Engineer: The target is a STAS domain-containing protein from Bacteroidota: MDFKIDTKSNYTLITPVEPLLNANLADQITDECQKLQESSAANFIIDLQACKDADTACFPKLLDLYEHAYTSGQSLVFIHVQDNVMQKMKQEQLHLTLNIAPTLIEAVDIVNMEILERDLFNEE

The starting design is an 89-residue minibinder: SLSFEEFIEILEEIREKLIEIKKIFEELGEPKLAARAEVLIEIVERHIEFLRRAIREGLEEELYYRAARIVGKAIELLEQYEKLVRKLQ

Co-folded model of the target and the binder:
Amino acid sequence: MDFKIDTKSNYTLITPVEPLLNANLADQITDECQKLQESSAANFIIDLQACKDADTACFPKLLDLYEHAYTSGQSLVFIHVQDNVMQKMKQEQLHLTLNIAPTLIEAVDIVNMEILERDLFNEE
Amino acid sequence: SLSFEEFIEILEEIREKLIEIKKIFEELGEPKLAARAEVLIEIVERHIEFLRRAIREGLEEELYYRAARIVGKAIELLEQYEKLVRKLQ
């Protein structure tokens, strides 16, 4: 597994180093998120900066990963999506479902807002 | 649909209301709730700047649904904080 992993208190930053976002890489990201769920830091930011292109066959896997995080009370945000990958995502309407932010700072804000939202619902 | 300028107006109003809510939590002796309100204020301030930058760079169409989701979450969170203030008073 060729990922850079940076675990913070509220999230884990996962940075694939592969140039092609494909089904195999999506499976590897999913496996890493599942392993990390056992260790408690269960909110994820996926940095796609290295991905120069996408094989759109992976898109159902990205949606499944997002849905699993959502139903598990976990945040999942993609950052640094390059223009050609973003255009492919928009053609298949992934941008309507996935959390995509341009930078890490903005993704951390999304994660923190979702933590605040979950904390308030649990107190009620 | 709302414009990014309208999203900014909403977020600015939310920010002012959260500042008032933070003061109420401080007066009620609720420092953990005041700290949560402060975190949300800072997030709202950064998202106002995000929306202003999106306008300057002409990215409104690309970022519309993400922007609407952020504003919607901020509205929901404000409503929950307002409810909690009424409950504690």

How does it sit?

Analyst: Binder helices 2 and 3 lie along the target's C-terminal helix. The binder's Leu40, Ile43 and Leu77 gather around target Met113, while its Arg36, Arg46 and Lys73 form salt bridges with target Glu123, Asp109 and Glu117. All structures and outcomes here are a model's predictions, not laboratory measurements.

Engineer: Each round makes replacements in the best binder so far, the template. What about Leu77Arg? Leu77 contacts target Met113, Leu116 and Glu117.

Analyst: Predicted binding is reduced, and no reliable placement emerges. A charge probably suits the nonpolar patch poorly, despite the nearby glutamate.

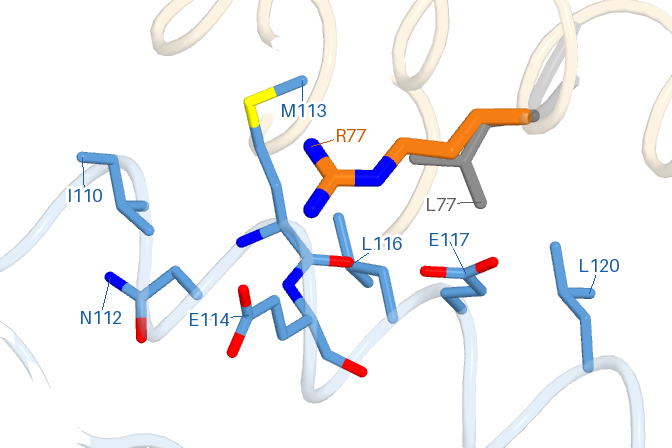
Leu77Arg overlaid on the template's pose near target Met113, Leu116 and Glu117, with the old side chain gray, the new orange and the target blue. Each close-up shows one of several predicted models, with close polar atoms joined by dashes; the description keeps to bonds found in a majority of the models.

Engineer: And Val39Phe/Arg53Ala? Val39 grazes target Leu116, and Arg53 has no consistent partner.

Analyst: The predicted effect is strongly negative, leaving the docking uncertain. Phenylalanine may crowd the interface, but the two effects cannot be separated.

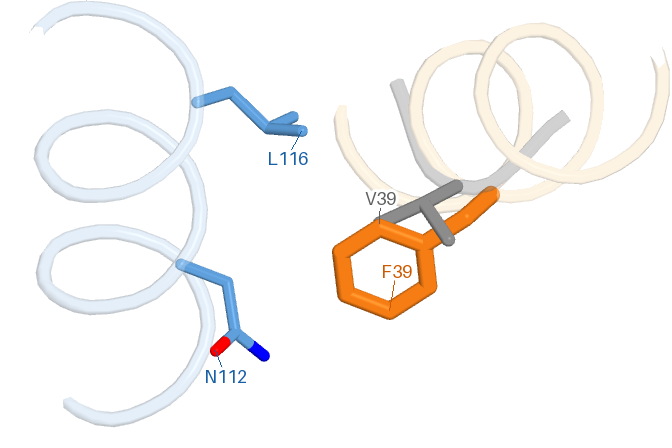
Val39Phe overlaid on the template's pose near target Asn112 and Leu116.

Engineer: His47 rests against target Asp109. How does His47Tyr fare?

Analyst: It underperforms in silico, with no dependable binding geometry. The larger ring may fit poorly beside the aspartate.

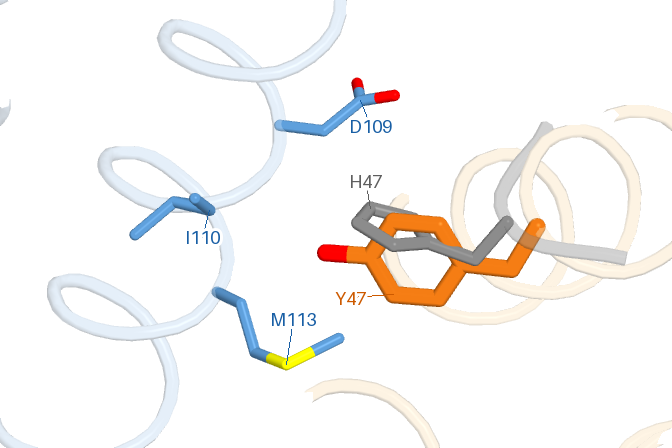
His47Tyr with target Asp109, Ile110 and Met113.

Engineer: Phe50 lies against target Glu106. What does Phe50Ile do?

Analyst: It gives a large predicted gain and becomes the template. Ile50 still meets Glu106, and binder His47 gains a hydrogen bond to target Asp109. Binder Arg36 and Arg46 reach target Asp119 and Ile105, though some other contacts lapse. The smaller side chain may let helix 2 settle better.

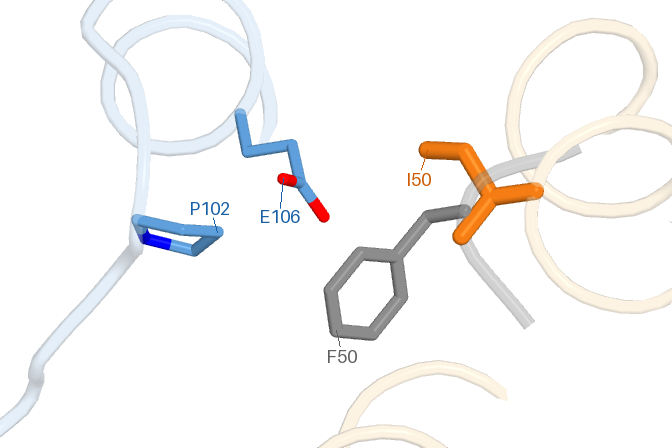
Phe50Ile with target Pro102 and Glu106.

Engineer: And Leu84Phe, where leucine just brushes target Leu120?

Analyst: That is predicted to be damaging. The ring contacts target Leu120 and Glu123, but binder Tyr65, Lys73 and Gln80 lose interactions. Extra bulk here may shift the rest of helix 3.

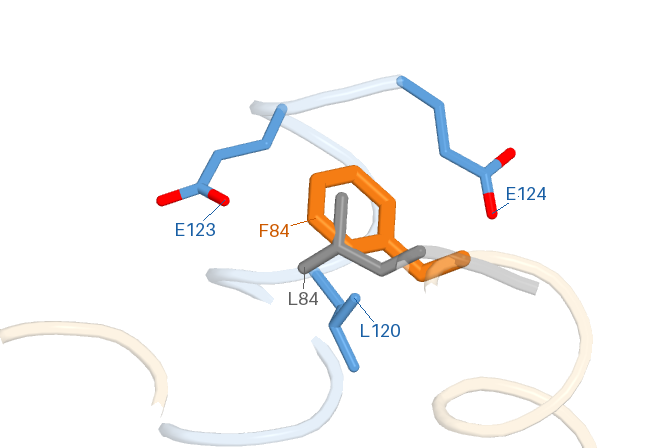
Leu84Phe with target Leu120, Glu123 and Glu124.

Engineer: Arg69 hydrogen-bonds to the target's Asn99 and Leu98 backbone. What about Arg69Tyr?

Analyst: Predicted binding is essentially unchanged, so the template stays. Tyrosine bonds to target Glu114 instead, and binder Ile70 meets target Met113, perhaps an even trade.

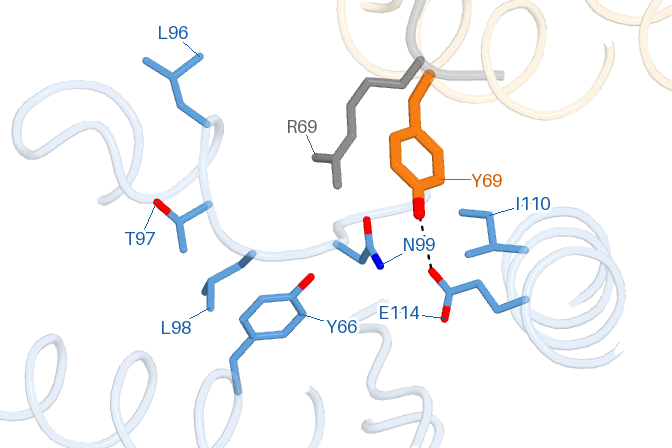
Arg69Tyr with target Leu98, Asn99 and Glu114.

Engineer: This round is Arg46Tyr/Lys73Asn. Arg46 pairs with target Asp109 and touches Ile105; Lys73 pairs with target Glu117 and touches Met113.

Analyst: The predicted loss is large, and the binder has no clear placement. Removing both positive charges facing an acidic helix may be responsible, though neither replacement is isolated.

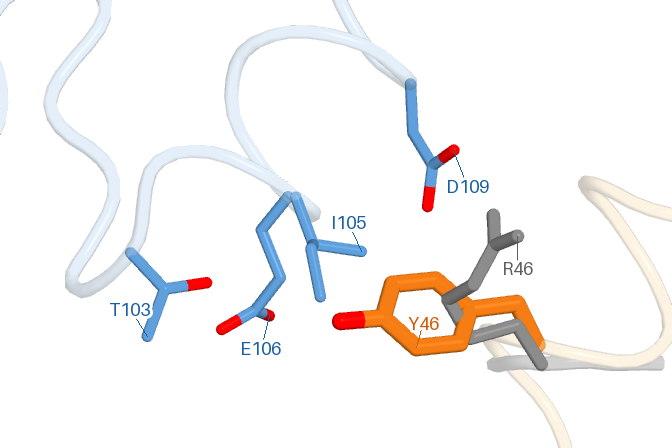
Arg46Tyr overlaid on the template's pose near target Ile105 and Asp109.

Engineer: Tyr81 sits against target Leu120. How about Tyr81Phe?

Analyst: Predicted binding is improved, and the template now includes Phe81. The ring keeps the same partner, so contacts don't explain the gain. Shedding the hydroxyl plausibly suits a nonpolar neighbor.

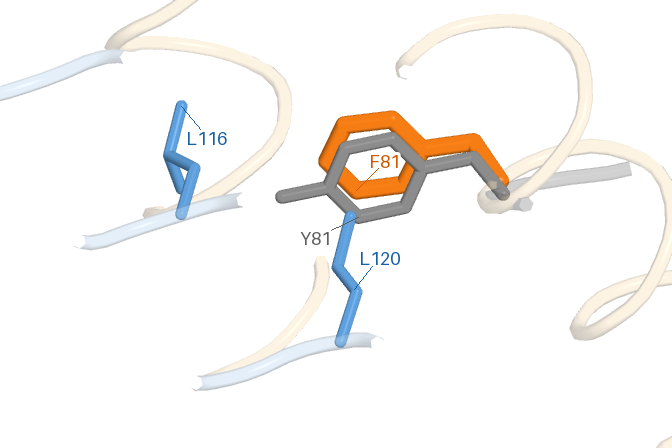
Tyr81Phe with target Leu116 and Leu120.

Engineer: And Leu40Arg? Leu40 touches target Met113.

Analyst: It is predicted to be severely damaging, with no trustworthy arrangement of the complex. As at binder position 77, charge seems unwelcome against this methionine.

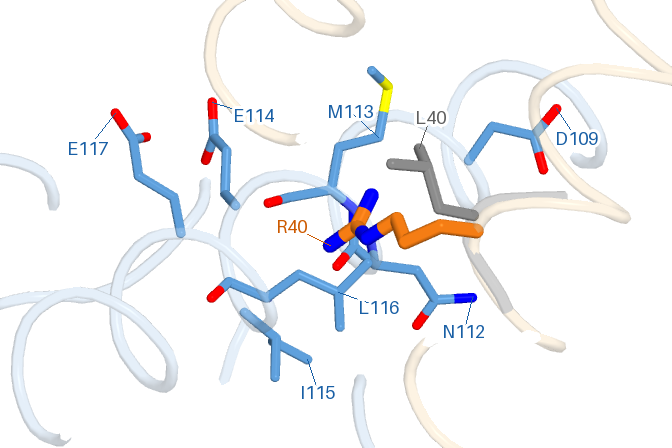
Leu40Arg overlaid on the template's pose near target Met113 and Leu116.

Engineer: Ile43 contacts target Asp109 and Met113. What happens with Ile43His?

Analyst: Predicted binding is sharply reduced, and the docking is unresolved. A flat, polar ring probably cannot reproduce isoleucine's hydrophobic fit.

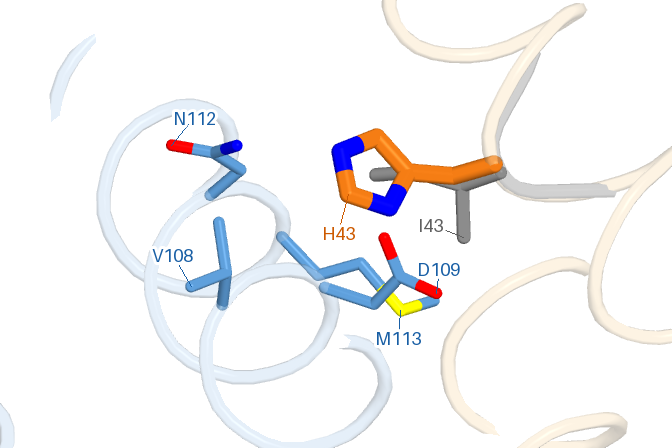
Ile43His overlaid on the template's pose near target Asp109 and Met113.

Engineer: In this template, Arg69 hydrogen-bonds to target Asn99. What about reversing its charge with Arg69Glu?

Analyst: That is predicted to be tolerated, without displacing the template. Glutamate only skims Asn99, which suggests the arginine's hydrogen bond contributes little.

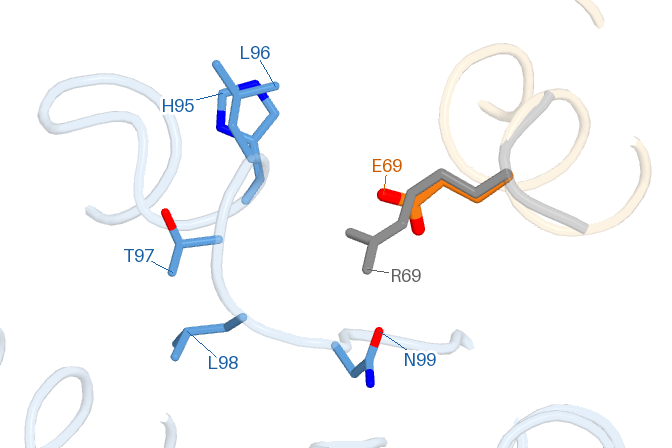
Arg69Glu with target Leu98 and Asn99.

Engineer: Consider Ile43Ala/Tyr65Phe. Ile43 meets target Asp109 and Met113, while Tyr65 touches target Leu96 and bonds to its backbone.

Analyst: The pair underperforms in silico. Ala43 keeps both partners, and Phe65 contacts target His95 and Leu96 without the backbone bond. Binder His47 also loses its hydrogen bond to Asp109. The missing bonds or alanine's smaller surface could be responsible.

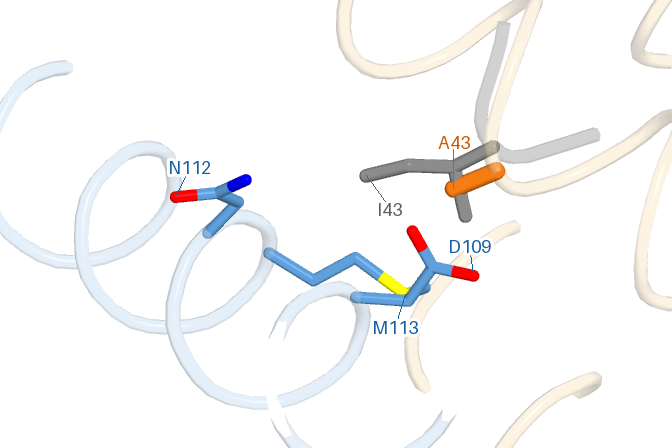
Ile43Ala with target Asp109, Asn112 and Met113.

Engineer: And Arg46Asn/Leu84Val? Arg46 touches target Ile105 and bridges to Asp109; Leu84 grazes target Leu120.

Analyst: A large predicted loss follows. Asn46 scarcely reaches Asp109, while Val84 remains marginal. The lost salt bridge is the likelier cause, although valine may contribute.

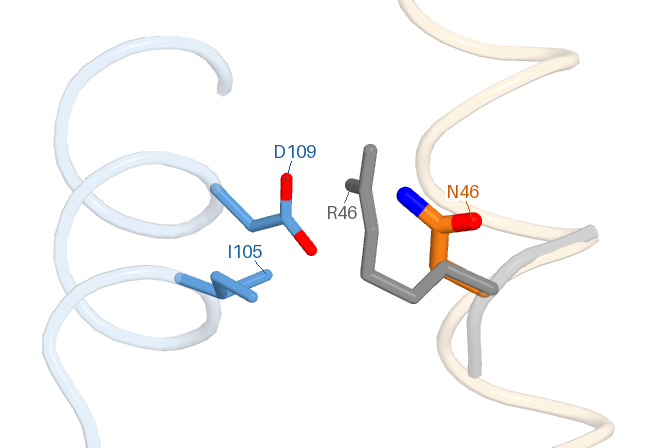
Arg46Asn with target Ile105 and Asp109.

Engineer: What of Ile43Val/Ile50Asn? Ile43 lies against target Asp109 and Met113, and Ile50 against target Glu106.

Analyst: The predicted effect is strongly negative. Both keep their partners, and Asn50 adds a hydrogen bond to Glu106, but binder His47 loses its bond to Asp109. A new polar contact apparently fails to make up for that and the reduced hydrophobic bulk.

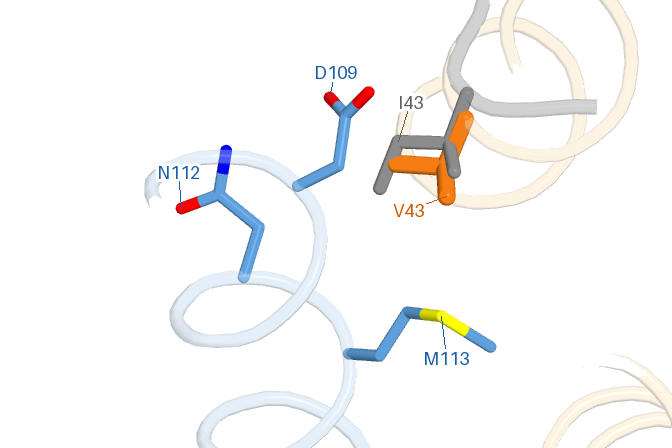
Ile43Val with target Asp109, Asn112 and Met113.

Engineer: This round is Arg66Ile/Ala74Trp. Arg66 bonds to the target's Ile100 backbone and touches Ile110; Ala74 brushes target Met113.

Analyst: It underperforms badly in silico, with no convincing placement. Tryptophan may be too large for alanine's space, but its effect is entangled with the loss of arginine.

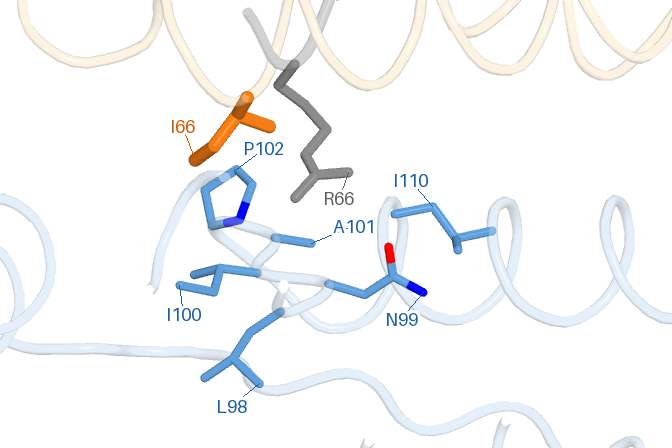
Arg66Ile with target Ile100 and Ile110.

Engineer: And Arg36Tyr/Arg46Lys? Arg36 touches target Leu116 and bridges to Asp119 and Glu123; Arg46 engages target Ile105 and Asp109.

Analyst: Predicted binding is greatly reduced. Lys46 preserves its contacts and salt bridge, whereas Tyr36 touches Leu116 and Asp119 with no charge pairing. That points toward position 36, without clearing the lysine.

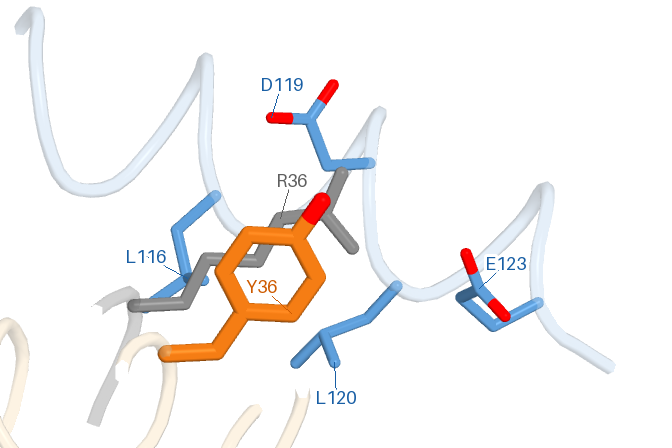
Arg36Tyr with target Leu116, Asp119 and Glu123.

Engineer: How about Arg66Tyr/Lys73Phe? Arg66 engages the target's Ile100 backbone and Ile110; Lys73 touches target Met113 and pairs with Glu117.

Analyst: The pair is predicted to be advantageous and becomes the template. Tyr66 lies against target Ala101, Pro102 and Glu106, and Phe73 against target Met113, Glu114 and Glu117. Binder Leu63 also reaches Pro102. Broader packing may outweigh the lost salt bridge and hydrogen bonds, including those from binder His47 and Tyr65, so those bonds appear dispensable here. Neither ring can take sole credit.

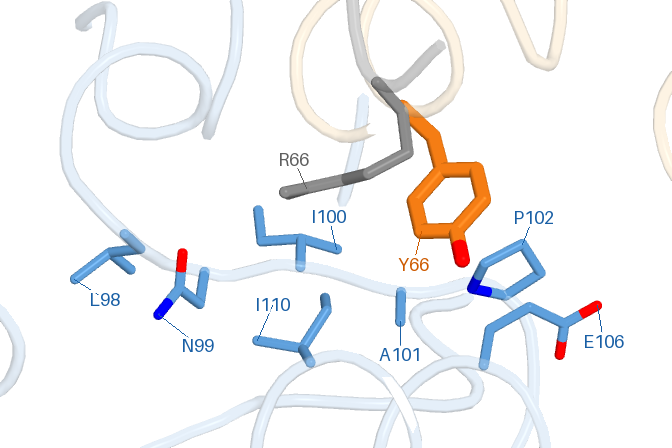
Arg66Tyr with target Ala101, Pro102 and Glu106.

Engineer: Glu76 sits near the like charge of target Glu117. What does Glu76Leu do?

Analyst: The predicted effect is about neutral, so the template keeps Glu76. Leucine contacts Glu117, and the repulsion it removes is probably minor.

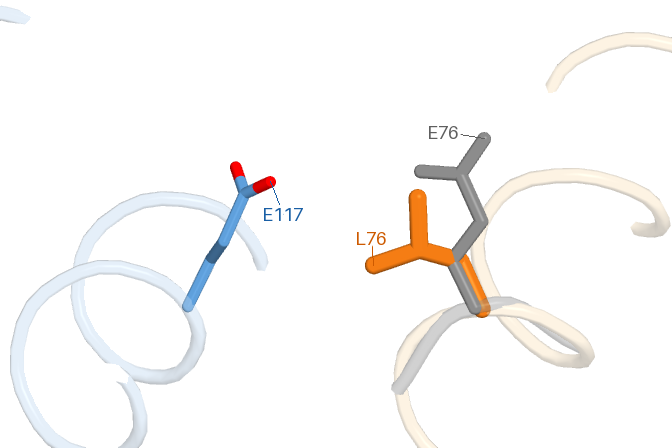
Glu76Leu with target Glu117.

Engineer: Which design ranks highest overall?

Analyst: The one carrying Phe50Ile/Arg66Tyr/Lys73Phe/Tyr81Phe, which far outperforms the start in silico and has a confidently predicted interface: SLSFEEFIEILEEIREKLIEIKKIFEELGEPKLAARAEVLIEIVERHIEILRRAIREGLEEELYYYAARIVGFAIELLEQFEKLVRKLQ

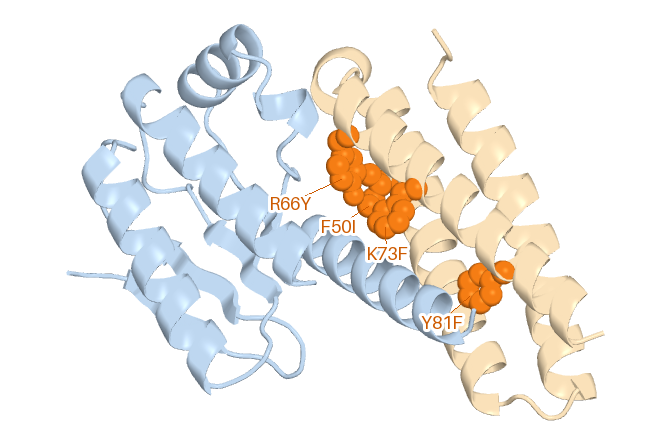
The whole final complex, with the target pale blue, the binder pale orange and side chains differing from the start as orange spheres.

Engineer: What does this target want from a binder?

Analyst: The predictions favor a hydrophobic center flanked by positive charges. Binder Leu40, Ile43, Leu77 and Phe81 cover the target's Met113, Leu116 and Leu120. Arginines at binder positions 36 and 46 pair with target Asp119, Glu123 and Asp109, and seem worth keeping, though that evidence comes from paired replacements. Position 50 prefers isoleucine to phenylalanine, position 47 prefers histidine to tyrosine, and aromatic rings at 66 and 73 are favored together.

Binder positions 69 and 76 tolerate the alternatives tried. The predictions argue against arginine at 40 or 77, histidine at 43 and phenylalanine at 84, and, less certainly, against shrinking 43, making 50 polar or placing large rings at 39 or 74.